The target is an antibiotic biosynthesis monooxygenase from a Clostridiaceae bacterium.

Target sequence: MKTIIADFKVMPNKLEQFLSLAKELHSKTLTEEGNVSYIFCKKPDSTYDFAFFEVWHDDLAIEKHNRSEHFTRLIPQMVELCEGEPIVQMYEVYNFEAD

Starting binder sequence: RIEVDPDDVVVTPYGDKLYAFYQRPGKPLVLARARLSELPPGARNLDDPASVEAARRFFAEVIAERLNR

The two are predicted to dock like this:
Amino acid sequence: MKTIIADFKVMPNKLEQFLSLAKELHSKTLTEEGNVSYIFCKKPDSTYDFAFFEVWHDDLAIEKHNRSEHFTRLIPQMVELCEGEPIVQMYEVYNFEAD
Amino acid sequence: RIEVDPDDVVVTPYGDKLYAFYQRPGKPLVLARARLSELPPGARNLDDPASVEAARRFFAEVIAERLNR
Repeated sequence: MKTIIADFKVMPNKLEQFLSLAKELHSKTLTEEGNVSYIFCKKPDSTYDFAFFEVWHDDLAIEKHNRSEHFTRLIPQMVELCEGEPIVQMYEVYNFEAD
Repeated sequence: RIEVDPDDVVVTPYGDKLYAFYQRPGKPLVLARARLSELPPGARNLDDPASVEAARRFFAEVIAERLNR
């Protein structure tokens, strides 16, 4: 399994538009069979800092997501409402039992 | 030296810009964008398959330069 944290810093005057797009992205991503978890979060001390906390079965699931209609349509619109580029971090789920 | 195959680049329009998405297995997604006016003239008509291919080649070069810095 792979985990992704994708951070977005939203422009102050664009919050409503961003949240509408994020809601659709969230809803459609949950329909993907390769998606294990897709959680939209706000930083508690900021009005404009958000993140998706994502878990995917494997790299193929991530590739299908990144090529999906909803991702390729919604992400450009969301990025235009943000300051700078999203910061994306990737992790592998650690298996303590495999040692 | 990292090479980017244009066939691995997905391009999509939004507003006056074109967005490009590039993924290698196990690596974070790379996102690039440019205004249509910044693209070669032959890459600006996304209803034309030849123009789409030219746009993918343009972004493959942009992304490759970024990855090899």

All structures and effects on binding described here were computed from a model's assessment of the interface, and none was measured.

## Variant 1: G26N

G26N, in a binder loop, was predicted to improve binding greatly. The glycine had only grazed target K2, D59 and M90. Asparagine formed a hydrogen bond to K2 and a backbone hydrogen bond to D59. Nearby, binder Q23 came to rest against target I62, while binder L29 lost contact with target N66. A short amide can accept a hydrogen bond from lysine, and this probably helped anchor the loop. The variant became the template.

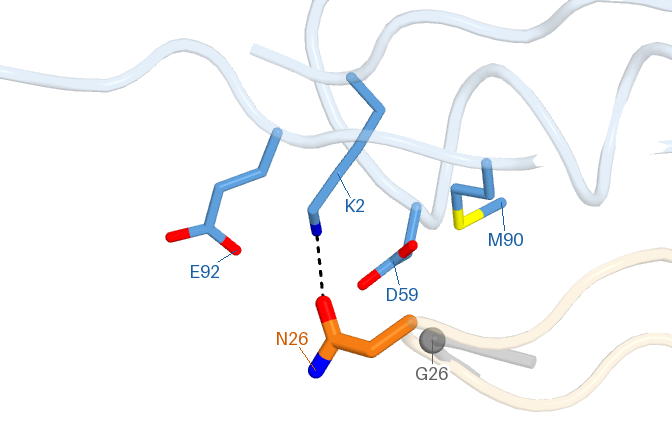
G26N with target K2, D59, M90 and E92, showing the old side chain in gray, the new one in orange and target residues in blue. Dashes in these pictures mark polar contacts in a single prediction; the text goes by what most predictions agree on, which may be fewer bonds.

## Variant 2: T12H

With T12H in the binder's first strand, the design ranked far worse. Threonine had sat against T72 in a target helix. Histidine kept that contact and added a hydrogen bond to the T72 backbone. Elsewhere, binder P28 met target M90 and binder L29 regained target N66, but binder Q23 left target I62. The larger ring may have shifted the binder's seating, although the contacts do not clearly explain so large a penalty. T12 was retained.

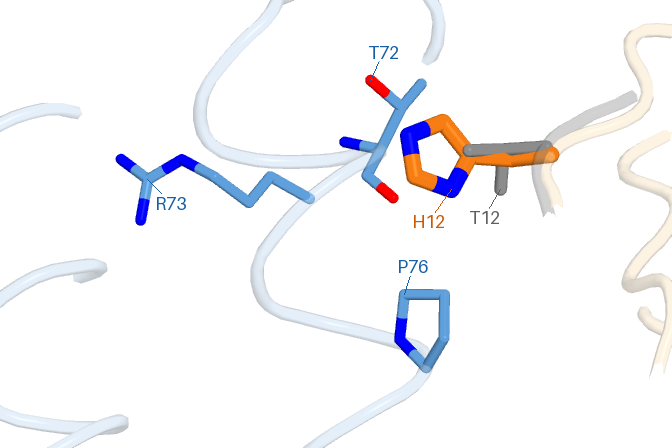
T12H with target T72, R73 and P76.

## Variant 3: K17I

The second-strand change K17I was expected to make a much weaker binder. Lysine had formed a salt bridge with target E80, and with isoleucine the model could not place the binder reliably. A branched hydrocarbon offers a carboxylate no charge to pair with, so losing the bridge was the likely cause. The template kept K17.

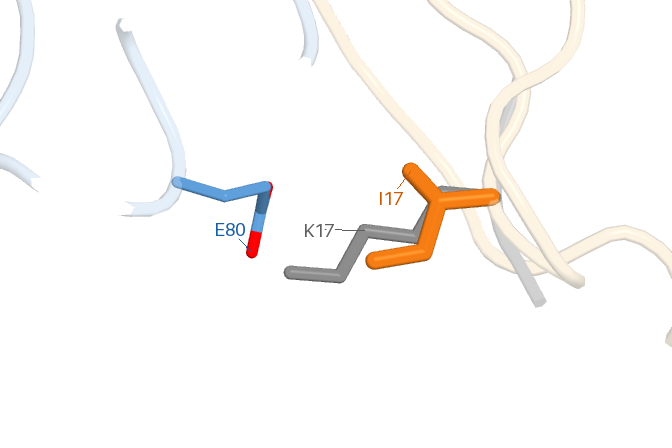
K17I with target E80.

## Variant 4: K27G

K27G, a binder loop change, was predicted to destabilize the complex. Lysine and glycine both only brushed target M90, but the neighboring binder N26 lost its backbone hydrogen bond to target D59. Glycine may have loosened the loop, which would make the effect indirect. The change was dropped.

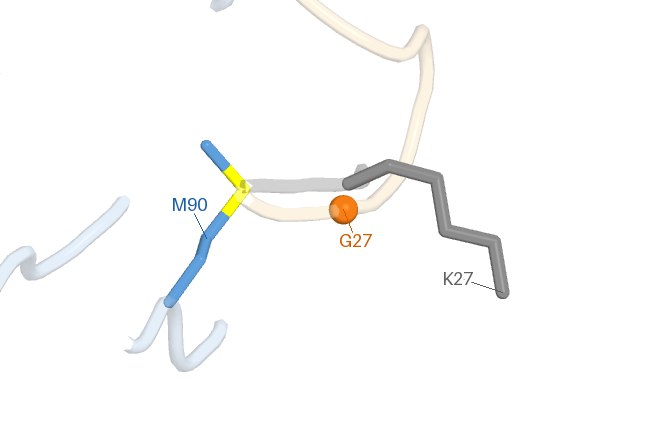
K27G with target M90.

## Variant 5: N26M

Changing the binder's loop asparagine to methionine, N26M, gave a design that ranked far worse. The hydrogen bonds to target K2 and D59 disappeared, and methionine lay against target K2 and E92 instead. A largely nonpolar side chain was probably a poor partner for these charged residues. N26 stayed in the template.

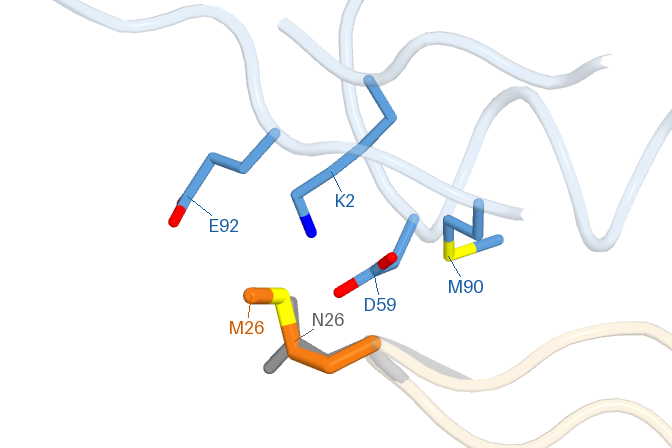
N26M with target K2, D59, M90 and E92.

## Variant 6: L39A

L39A, in another binder loop, was predicted to stabilize the complex. Neither leucine nor alanine made lasting contact with the target, so the interface offered no direct explanation. The smaller side chain may have suited the binder's own fold. The change joined G26N in the template.

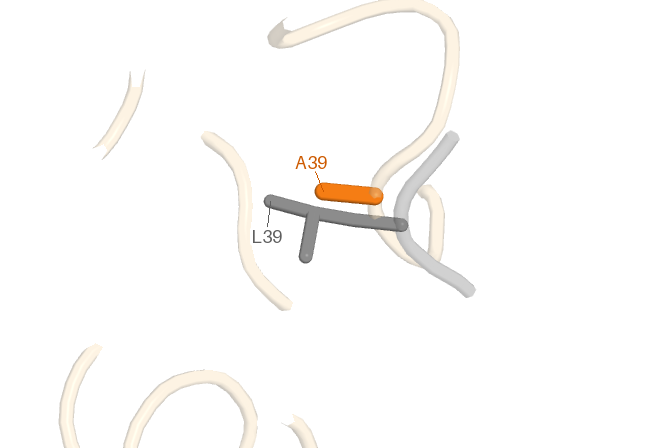
L39A, with no target residue near enough to be drawn.

## Variant 7: F21H

In the binder's second strand, F21H was predicted to impair binding severely. Phenylalanine had nestled against target F71, I75 and P76, a hydrophobic patch on a helical surface. Histidine kept F71, touched target N66 and hydrogen bonded to its backbone, but lost I75 and P76. Binder Q23 also parted from target I62. The new hydrogen bond apparently could not make up for the smaller, more polar ring's poorer coverage of the patch. The template kept F21.

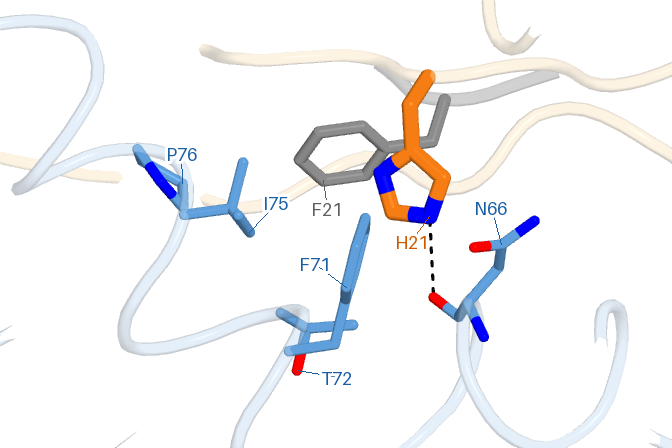
F21H with target N66, F71, T72, I75 and P76.

## Variant 8: D7E

The binder loop change D7E left the ranking about the same. Aspartate and glutamate each made a backbone hydrogen bond to target R67. A main-chain interaction need not depend on side-chain length, which probably explains the tolerance. The template was unchanged.

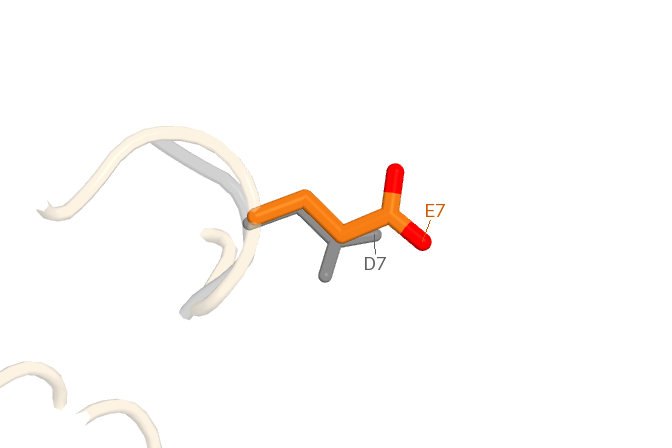
D7E, with no target residue near enough to be drawn.

## Variant 9: G42D

Predicted binding was essentially unaffected by G42D. This binder loop position had no persistent contact with the target as either glycine or aspartate, so the added charge had no evident partner there. The change was not carried forward.

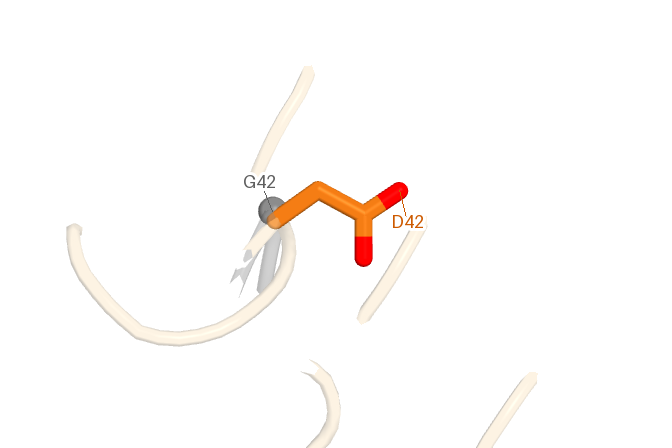
G42D, with no target residue near enough to be drawn.

## Variant 10: F21L

F21L, in the binder's second strand, was expected to yield a far weaker binder. Where phenylalanine had covered target F71, I75 and P76, leucine left the model without a dependable arrangement of the complex. Leucine is also hydrophobic, so the result suggested that the patch needed the size and flat shape of the phenyl ring as well. F21 was retained.

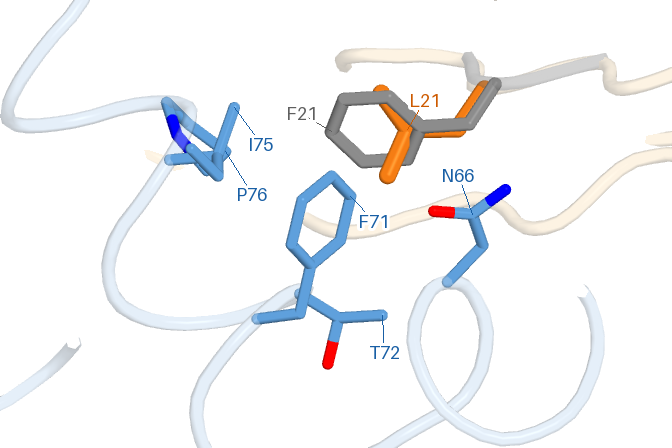
F21L with target N66, F71, T72, I75 and P76.

## Variant 11: P28A

With P28A in a binder loop, the design ranked about level with the template. Alanine rested against V88, on a target strand, as proline had. A small nonpolar side chain seemed sufficient, with no clear need for proline's rigidity. The template kept P28.

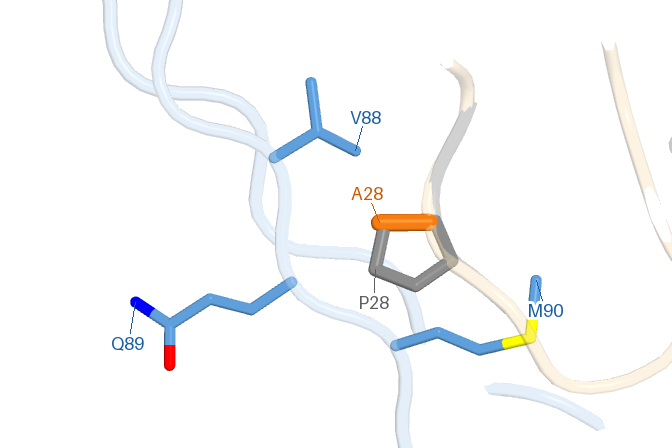
P28A with target V88, Q89 and M90.

## Variant 12: F21I

The binder strand change F21I was predicted to destabilize the complex considerably. Isoleucine touched target F71 and T72 but lacked phenylalanine's contacts with I75 and P76. Target V79 also lost binder Y19 and met binder L31 instead. Although isoleucine generally suits a strand, its compact, branched shape apparently could not span the patch. The change was discarded.

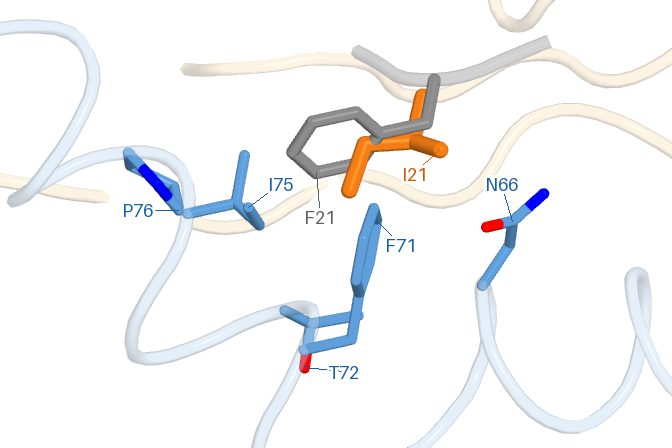
F21I with target N66, F71, T72, I75 and P76.

## Variant 13: Y19L

Y19L, also in the binder's second strand, ranked far worse than the template. Tyrosine had lain against target P76, V79 and E80 and hydrogen bonded to E80. With leucine, the binder's placement became uncertain. The change removed both the broad ring and the hydroxyl, so either or both could have mattered. Y19 stayed.

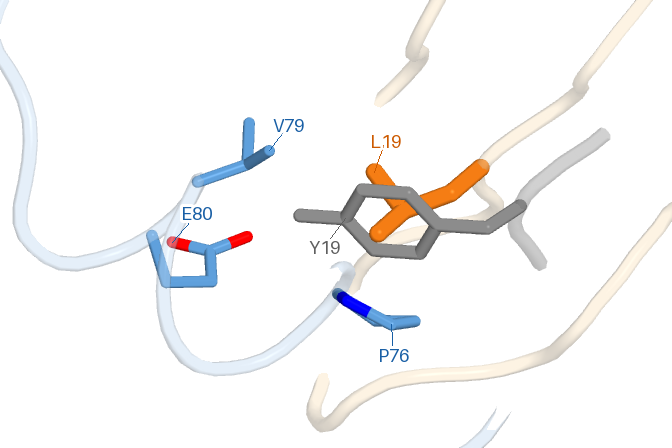
Y19L with target P76, V79 and E80.

## Variant 14: F21P

Proline in the binder's second strand, F21P, was predicted to impair binding sharply. Of phenylalanine's target partners, F71 remained while I75 and P76 were lost. Binder Y19 also lost target V79, and binder L29 lost target F71. Proline lacks a backbone NH and may have distorted the strand, but like the other replacements it probably also left the patch poorly covered. The template kept F21.

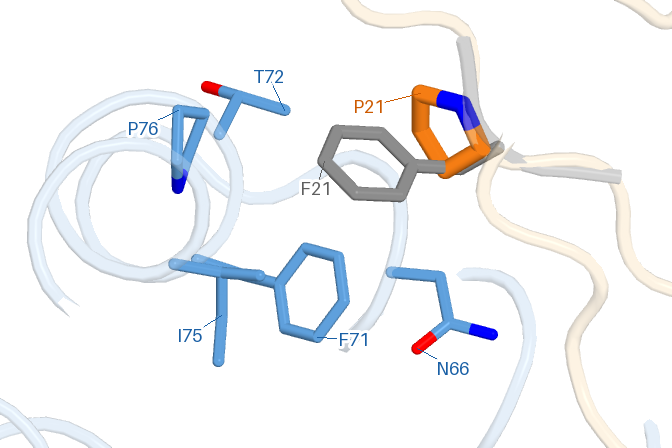
F21P with target N66, F71, T72, I75 and P76.

## Variant 15: N26G

N26G, which restored the binder's original loop glycine, was expected to give a weaker binder. In this template, asparagine hydrogen bonded to target K2, though the earlier bond to target D59 was no longer seen. Glycine merely skimmed target K2, D59 and M90, and binder Q23 lost target I62. This reversal of the first variant supported the K2 hydrogen bond as a source of the benefit. N26 was retained.

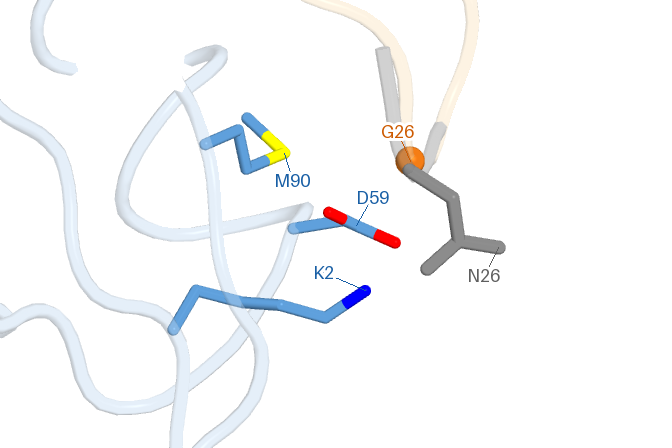
N26G with target K2, D59 and M90.

## Variant 16: R35L

R35L, in the binder's third strand, was predicted to improve binding. Neither arginine nor leucine was in sustained contact with the target, so the contacts did not account for the gain. An effect on the binder's own packing or net charge was possible. The change entered the template.

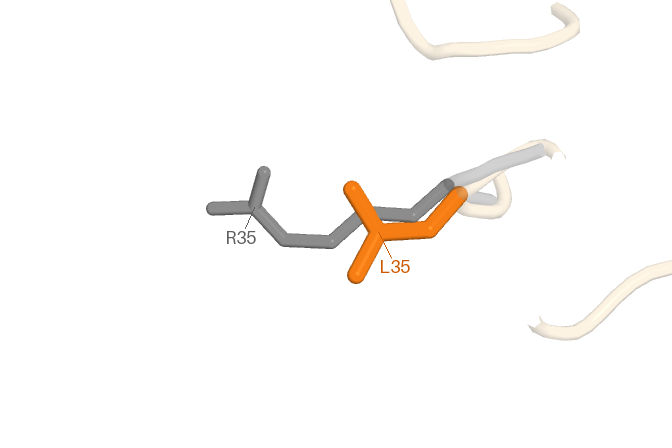
R35L, with no target residue near enough to be drawn.

## The resulting design

The best design combined G26N, L39A and R35L. It ranked far better than the starting binder, and its interface was predicted with confidence.

Final binder sequence: RIEVDPDDVVVTPYGDKLYAFYQRPNKPLVLARALLSEAPPGARNLDDPASVEAARRFFAEVIAERLNR

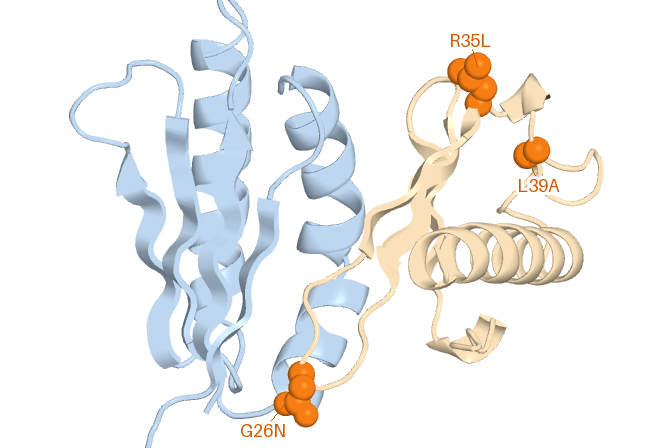
The whole final complex, with the target in pale blue, the binder in pale orange and the side chains that differ from the start as orange spheres.

## What the predictions favored

The predictions favored aromatic side chains on the binder's second strand, facing the target's helical surface from F71 to E80. Binder F21 covered target F71, I75 and P76, and histidine, leucine, isoleucine and proline all ranked far worse there. Target E80 appeared to want polar partners, with a tyrosine at binder position 19 and a positive charge at position 17. Aliphatic replacements at either position were heavily penalized.

Around this core, the predictions preferred a short hydrogen-bonding amide at binder position 26, facing target K2, over glycine or methionine. They also favored compact threonine over histidine at position 12, and lysine over glycine at position 27. Binder positions 7, 28 and 42 tolerated the changes tried, while A39 and L35 helped without steady target contact.

Other interactions in the final model went untested. Binder Y14 lay against target P76, Q77 and E80, and binder Q23 hydrogen bonded to target N66. Binder R33 and R66 formed salt bridges with target E80 and E85, respectively, and binder D8 sat near the like charge of target E63.

Overall, the predictions favored keeping the hydrophobic patch covered and giving target E80 and K2 polar partners. They argued against shrinking the tested aromatics or accepting a new hydrogen bond at the cost of existing packing.